# Editing a minibinder against a Caudoviricetes AAA-ATPase

How can a small protein hold a site that mixes an exposed strand edge, greasy side chains and scattered charges? The edge offers backbone hydrogen bonds, the nonpolar groups need shielding from water, and the charges need either solvent or a partner. That is the problem posed by this AAA-ATPase from Caudoviricetes, whose sequence here may be one domain of the protein.

Target: MSAVVGVVSRTLDCAARLARALNVARTVPMSVPSIKQGHGRGFSFDAVIVDDEVMPLDDCVLGTLAPAMHAHGAKMYAVREVEL

Starting binder: MSEEEKLKKRREVSIKIIIEEAKENGEEVDESQIKIGDPEFETDDYLIYGGATNELKNGEKIAVIVIIDKNDKIRAFLFSGDIDGEELFNILYN

Co-folded model of the target and the binder:
Amino acid sequence: MSAVVGVVSRTLDCAARLARALNVARTVPMSVPSIKQGHGRGFSFDAVIVDDEVMPLDDCVLGTLAPAMHAHGAKMYAVREVEL
Amino acid sequence: MSEEEKLKKRREVSIKIIIEEAKENGEEVDESQIKIGDPEFETDDYLIYGGATNELKNGEKIAVIVIIDKNDKIRAFLFSGDIDGEELFNILYN
């Protein structure tokens, strides 16, 4: 079974674009506002990738994501695209 | 572009990004501290590989994922955190 990767950015559209750019097969794109309203609950992530532009995440967001990360021991990674 | 030229270009891109990022954080990194993986994920549309440092003096690791599309356009993504680059790549692509 493929990994499930949470992807967090400023908006759902930004998160979806980041997920597509990284070419990851199974993603759950989320925005900071959507997580504050409960998005992310009920998932078991293998990793969470966070757009560096929204770092640091506040305690509300971290509290929502922590249970979804616990089952698989998921780590959280900050990412930014490098201009070439 | 030949496959040999593509391999050389992706290695050069990965090394340059890692060295420049480390320098911005006050770390000098040479090529011996950088491991560039062979292509570990290839589709008809994309070639994806990773590179990472070993543990630097400040305890950090730097990882990059490079994605090359069928038009030879290169996009690079720099990752930070409690990184094991091999673990990250495997989670994302395997």
């Amino acid at each position: 079974m493929s990994a499930v990767v949470g992807v967090v950015s400023r908006t759902l559209d930004c998160a979806a674009r980041l997920a597509r750019a990284l070419n990851v097969a199974r993603t759950v794109p989320m925005s900071v506002p959507s997580i504050k309203q409960g998005h992310g609950r009920g998932f078991s992530f293998d990793a969470v990738i966070v757009d560096d532009e929204v770092m640091p995440l506040d305690d509300c967001v971290l509290g929502t994501l922590a249970p979804a990360m616990h089952a698989h021991g998921a780590k959280m990674y900050a990412v930014r695209e490098v201009e070439l | 572009m030949s496959e040999e030229e593509k391999l050389k270009k992706r290695r050069e891109v990965s090394i340059k990004i890692i060295i420049e990022e480390a320098k911005e954080n006050g770390e000098e990194v040479d090529e011996s501290q950088i491991k560039i993986g062979d292509p570990e994920f290839e589709t008809d549309d994309y070639l994806i590989y990773g590179g990472a440092t070993n543990e630097l003096k400040n305890g950090e690791k730097i990882a990059v994922i490079v994605i090359i599309d069928k038009n030879d356009k290169i996009r690079a993504f720099l990752f930070s955190g409690d990184i094991d680059g091999e673990e990250l790549f495997n989670i994302l692509y395997n």

All structures, and all judgments of whether binding rises, falls or holds, are computed rather than measured. Each step edits the running best, initially this 94-residue binder, and is compared with it.

## Glu87Asp/Leu92Glu

Does Glu87Asp/Leu92Glu increase binding, decrease it or leave it unchanged? Predicted binding is about unchanged, and the edits are not kept. In the binder's second helix, Asp87 preserves the salt bridge to target Lys75. Glu92 gives up leucine's packing on target Val5, Val24 and Ile49, but packs on target Ala25 and forms a backbone hydrogen bond with it, which may compensate.

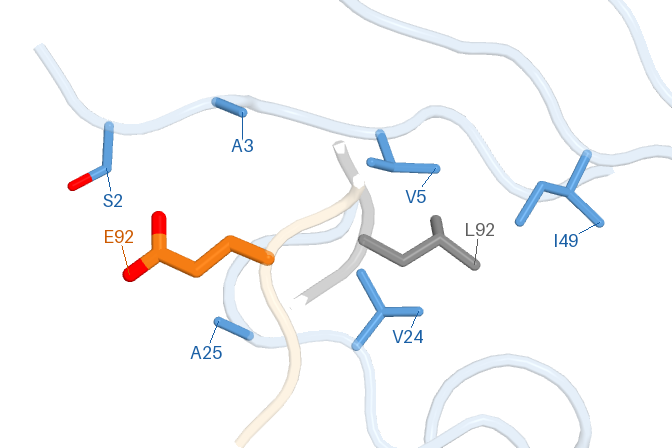
Leu92Glu near target Val5, Val24, Ala25 and Ile49, with the old side chain gray, the new one orange and target residues blue. Only one of the repeated predictions is pictured each time, with dashes for its possible hydrogen bonds; some don't hold up in repeat predictions, and the text doesn't count them.

## Ile91Leu/Tyr93Ile

Is Ile91Leu/Tyr93Ile a neutral change? No, it is predicted to be detrimental. Binder residue 91 moves from target Asp46 to Ala47, while Ile93 loses tyrosine's hydrogen bond to the backbone of target Leu22. Between them, Leu92 loses its nonpolar contacts, suggesting that the end of the helix sits less snugly.

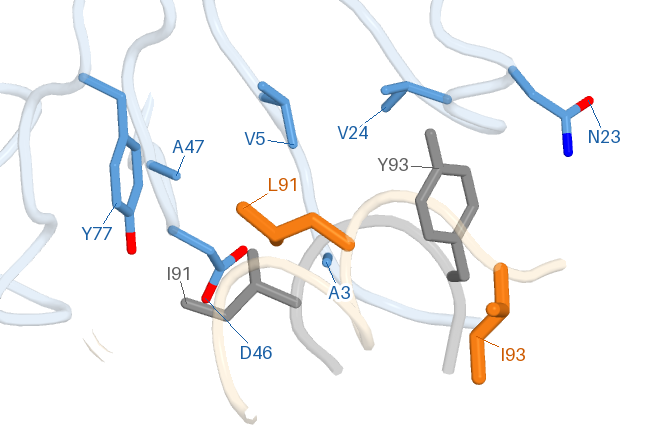
Ile91Leu/Tyr93Ile near target Asn23, Val24, Asp46 and Ala47.

## Glu21Gln/Ile74Thr

Is the binder worse than the running best after Glu21Gln/Ile74Thr? Yes, it is expected to bind worse. Neutral Gln21, in the first helix, cannot keep glutamate's salt bridge to target Arg80. In the binder's fifth strand, Thr74 trades packing on target Leu84 for a backbone hydrogen bond. Either loss could matter.

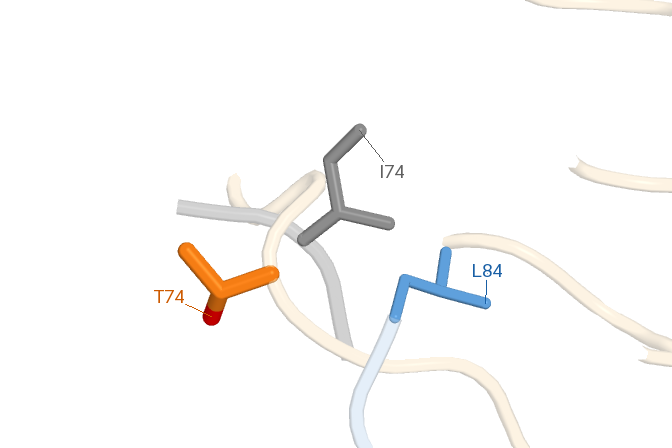
Ile74Thr beside target Leu84.

## Phe77Leu/Leu88Glu

Is Phe77Leu/Leu88Glu worth synthesizing for tighter binding? No, the prediction is weaker binding. The binder's Phe77 ring, in the fifth strand, spans target Leu18, Ala21, Leu22, Val79 and Glu81, whereas the smaller leucine reaches only Leu22 and Glu81. In the second helix, Glu88 still packs on target Tyr77 and adds a hydrogen bond, but binder Glu87 loses its salt bridge.

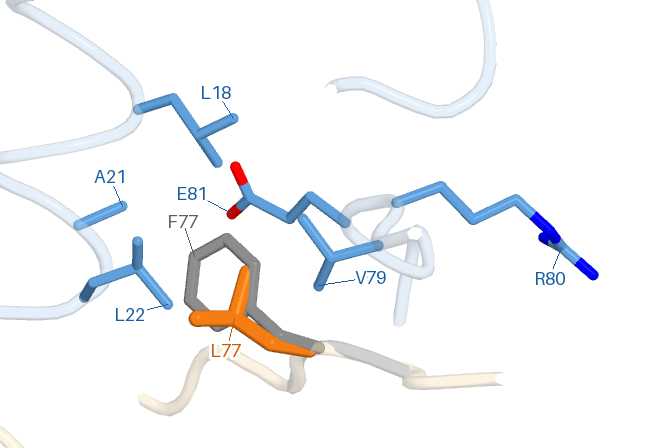
Phe77Leu among target Leu18, Ala21, Leu22, Val79 and Glu81.

## Phe79Arg/Leu92Lys

Say we introduce Phe79Arg/Leu92Lys: gain, loss or no real change? A large predicted loss. Both original side chains cover target Ile49 and nearby valines. The binder now shifts, with Arg79 lying on target Tyr77 and Lys92 reaching target Asp59 and Leu62. The nonpolar patch probably cannot accommodate both positive charges.

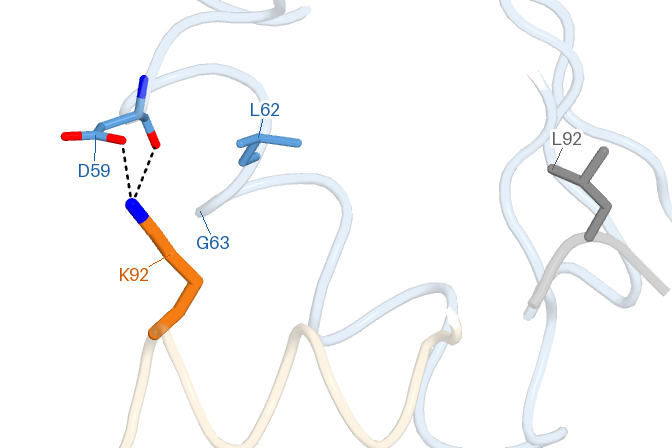
Leu92Lys near target Asp59, Leu62 and Gly63, with the old binder laid onto the new pose.

## Ile74Asn/Leu88Gly

Which way does Ile74Asn/Leu88Gly move binding? Sharply down in the prediction, with no reliable placement of the binder. The edits remove the side chains that cover target Leu84 and Tyr77, and glycine may also loosen the helix, but there are no trustworthy new contacts to examine.

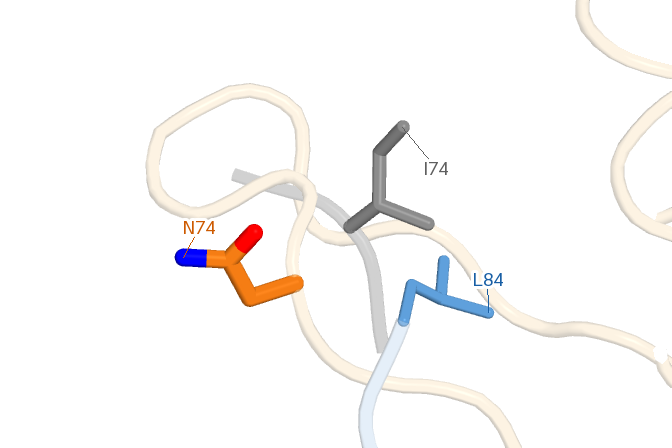
Ile74Asn with target Leu84.

## Ile74Thr/Tyr93Ala

Does Ile74Thr/Tyr93Ala leave binding as it is? No, modelled binding weakens. Thr74 still packs on target Leu84 this time, but Ala93 cannot replace tyrosine's hydrogen bond to target Leu22. Binder residues 87, 91 and 92 also lose contacts, again suggesting that the tyrosine helps seat the helix.

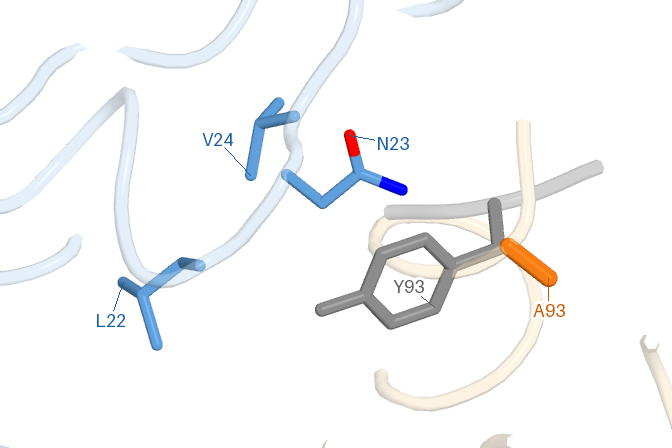
Tyr93Ala near target Leu22, Asn23 and Val24.

## Phe79Lys/Leu88Phe

Does Phe79Lys/Leu88Phe make a poorer binder than the running best? Yes, a far poorer one by prediction. Phe88 keeps leucine's contact with target Tyr77. Lys79, like arginine earlier, leaves target Ile49 and Val79 for Tyr77, so uncovering that greasy patch is the likelier cause.

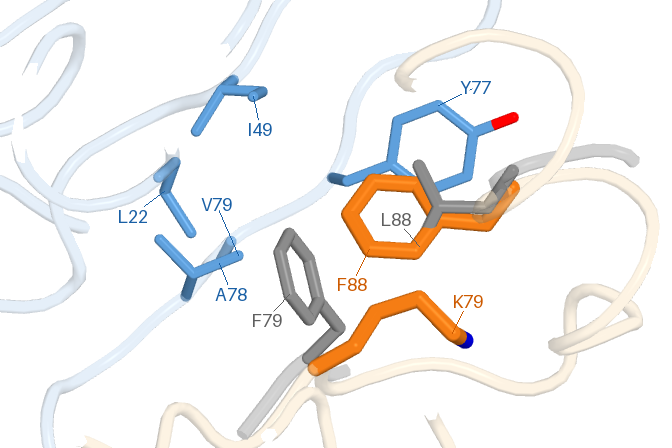
Phe79Lys/Leu88Phe near target Ile49, Tyr77 and Val79.

## Glu86Lys/Ile91Thr

Would Glu86Lys/Ile91Thr be worth making? Likely yes: predicted binding improves, and this becomes the running best. Binder residue 86 has no lasting target contact before or after. Thr91 still packs on target Asp46, and a small polar group may suit that acidic neighbor better than isoleucine does. Binder Glu87 and Tyr93 gain packing on target Lys75 and Val24 respectively, though neither edit can be credited alone.

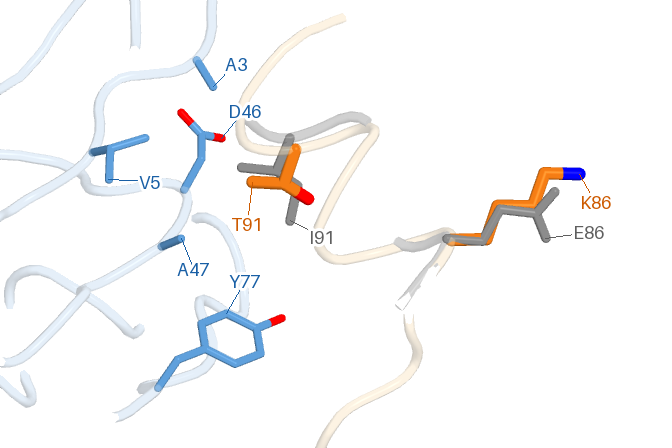
Ile91Thr and Glu86Lys, with target Ala3, Asp46, Ala47 and Tyr77.

## Glu87Met/Leu92Gln

Suppose we add Glu87Met/Leu92Gln: does binding gain, lose or hold? It is computed to fall steeply. Met87 forfeits the salt bridge to target Lys75 and only grazes target Asp46. Gln92 leaves leucine's nonpolar patch and finds no stable partner. The tolerated Glu87Asp/Leu92Glu pair kept that bridge and made substitute contacts, which may explain the difference.

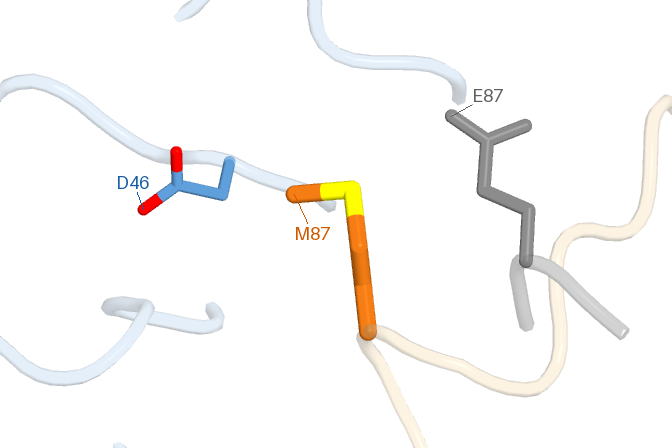
Glu87Met near target Asp46, with the old binder laid onto the new pose.

## Ile48Lys/Ala76Tyr

Does Ile48Lys/Ala76Tyr raise, lower or preserve binding? It lowers predicted binding. Lys48, in the second strand, loses isoleucine's contact with target Asn23. Tyr76 keeps alanine's backbone bond to target Val82 and packing on Leu84, but binder Ile74 loses Leu84, perhaps crowded out by the ring.

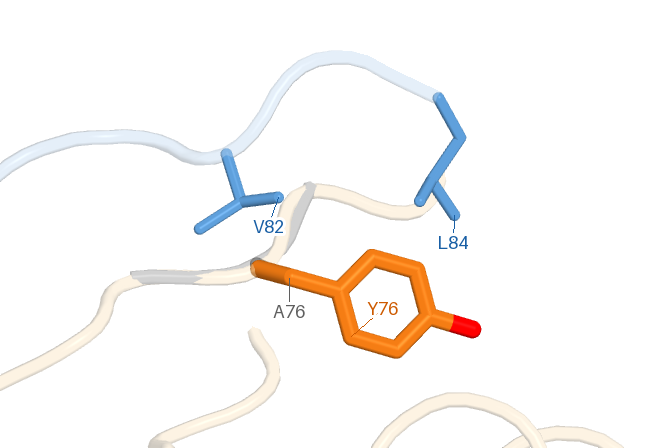
Ala76Tyr beside target Val82 and Leu84.

## Ile74Leu/Arg75Lys

Is Ile74Leu/Arg75Lys neutral? Yes, roughly so in the model, and the running best stays. Leu74 only brushes target Leu84, and binder Lys75 exchanges arginine's salt bridge with target Glu81 for a hydrogen bond to the backbone of target Ala21. Both edits conserve side-chain character, which may be enough here.

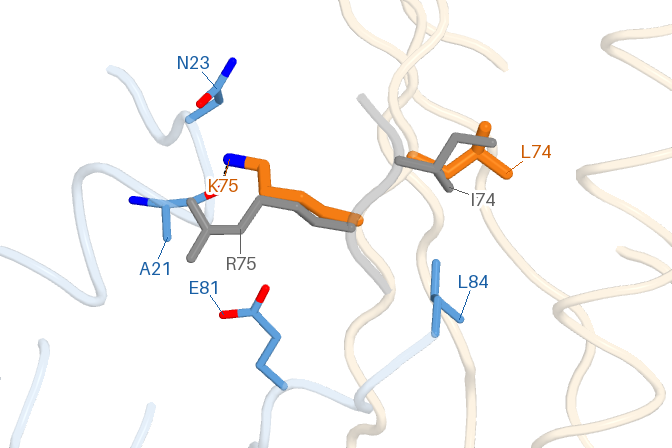
Arg75Lys and Ile74Leu near target Ala21, Glu81 and Leu84.

## Glu3Lys/Pro39Met

Is binding any worse after Glu3Lys/Pro39Met? No, it is predicted to be better, and this is the new running best. Neither binder position, in the first helix and first strand respectively, holds a target contact before or after, so the contacts do not explain the gain.

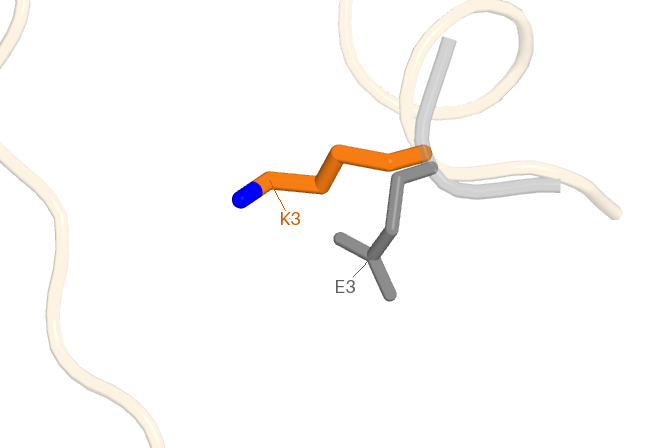
Glu3Lys, with no target residue close enough to draw.

## Ser80Ile/Gly81Val

Does Ser80Ile/Gly81Val merit synthesis? No, it is expected to bind less well. Ile80 keeps serine's backbone bond to target Ala78, and Val81 adds packing on target Tyr77. However, binder Asp82 and Glu87 each lose a contact with target Lys75. Branched side chains may distort the loop leaving the fifth strand.

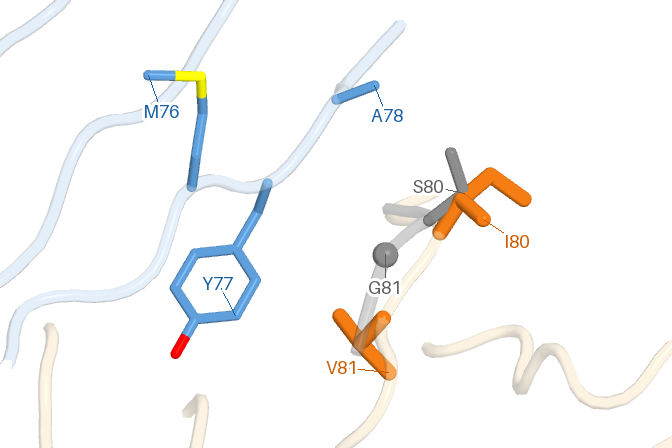
Ser80Ile/Gly81Val beside target Met76, Tyr77 and Ala78.

## Phe79Ile/Ile83Arg

Say we try Phe79Ile/Ile83Arg: gain, loss or neither? A predicted loss. Ile79 keeps target Val79 and touches Tyr77, but lacks the ring's reach to target Leu22 and Ile49. In the binder's loop, Arg83 still packs on target Tyr77 but brings a positive charge close to target Lys75, where repulsion is likely.

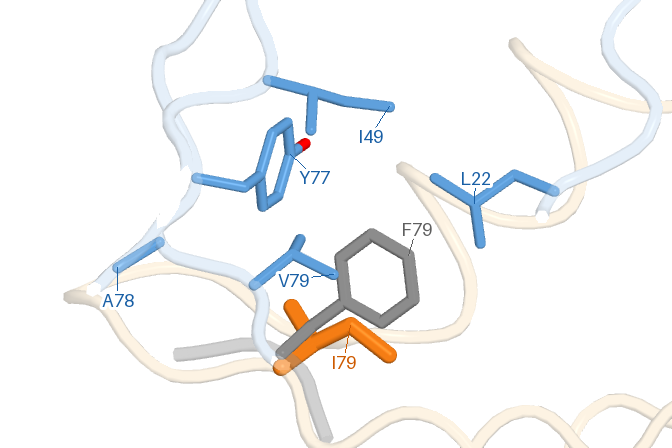
Phe79Ile near target Leu22, Ile49, Tyr77 and Val79.

## Leu78Ala/Leu88Ser

What does Leu78Ala/Leu88Ser do to binding? It causes a large predicted decrease. Ala78 retains the backbone bond to target Arg80 but loses leucine's packing there. Ser88 touches and hydrogen-bonds to target Tyr77, yet binder contacts with target Lys75 and Val24 are lost. The leucines' bulk may support both the interface and the binder's fold.

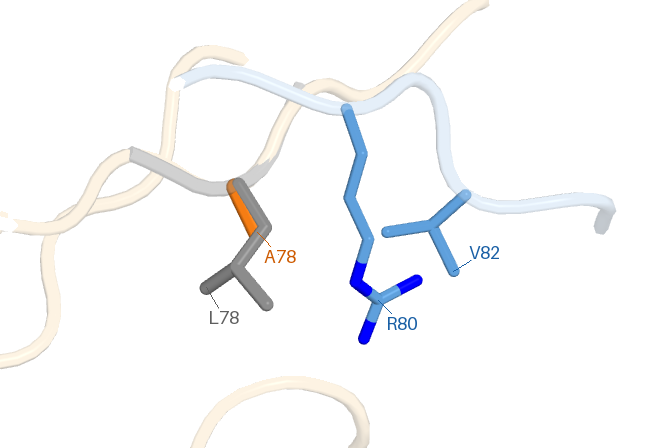
Leu78Ala beside target Arg80 and Val82.

## Val13Trp/Thr91Trp

Is Val13Trp/Thr91Trp a neutral change? No, computed binding declines. Trp13, in the first helix, packs on target Leu84 as valine does, and Trp91 extends from target Asp46 to Ala3 and Ala47. The added contacts do not explain the decline, although the large rings may fit awkwardly.

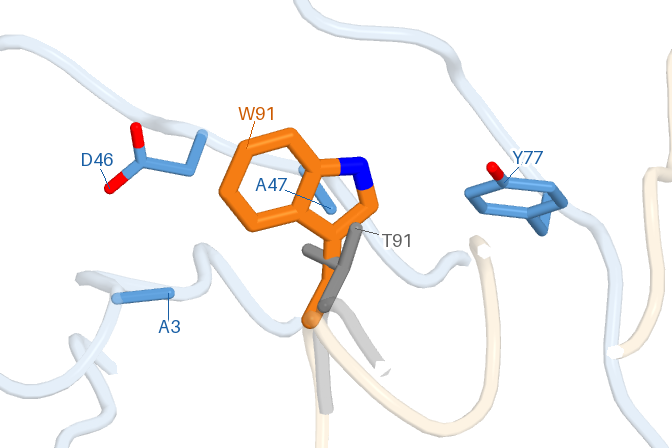
Thr91Trp near target Ala3, Asp46, Ala47 and Tyr77.

## What does this target want?

The overall best carries Glu3Lys/Pro39Met/Glu86Lys/Ile91Thr. It is predicted to bind far better than the start, with a confidently modelled interface.

Final binder: MSKEEKLKKRREVSIKIIIEEAKENGEEVDESQIKIGDMEFETDDYLIYGGATNELKNGEKIAVIVIIDKNDKIRAFLFSGDIDGKELFNTLYN

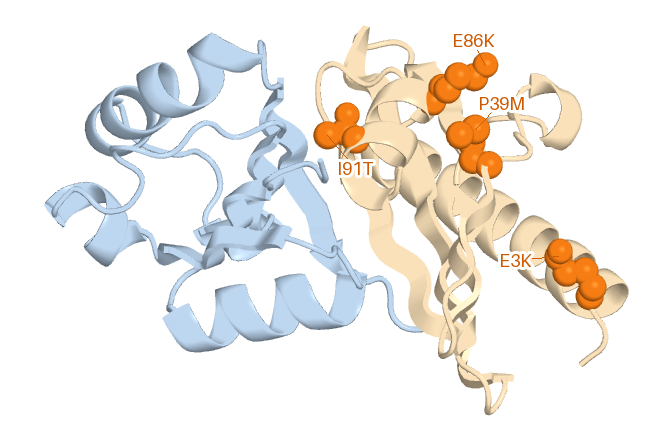
The whole final complex, with the target pale blue, the binder pale orange and side chains that differ from the start as orange spheres.

Because the edits come in pairs, lessons about single positions are inferences. The predictions favor a binder strand whose residues 76, 78 and 80 pair through their backbones with target Val82, Arg80 and Ala78. Along it, they favor phenylalanines at 77 and 79 over the patch formed by target Leu22, Ile49 and Val79, a leucine at 78, an aliphatic residue at 74 and a small one at 76.

In the binder's second helix, they favor Leu88 against target Tyr77, threonine at 91 beside target Asp46, and Tyr93 bonding to the backbone of target Leu22. Leu92 covers target Val5, Val24 and Ile49, although glutamate is tolerated there in one pairing. Acidic binder residues at 21, 82 and 87 complement target Arg80 and Lys75.

The predictions disfavor positive charge at binder positions 79 and 83, polar replacements at 74 and 88, branching in place of Ser80 and Gly81, and large rings added at the margins, even when these make more contacts.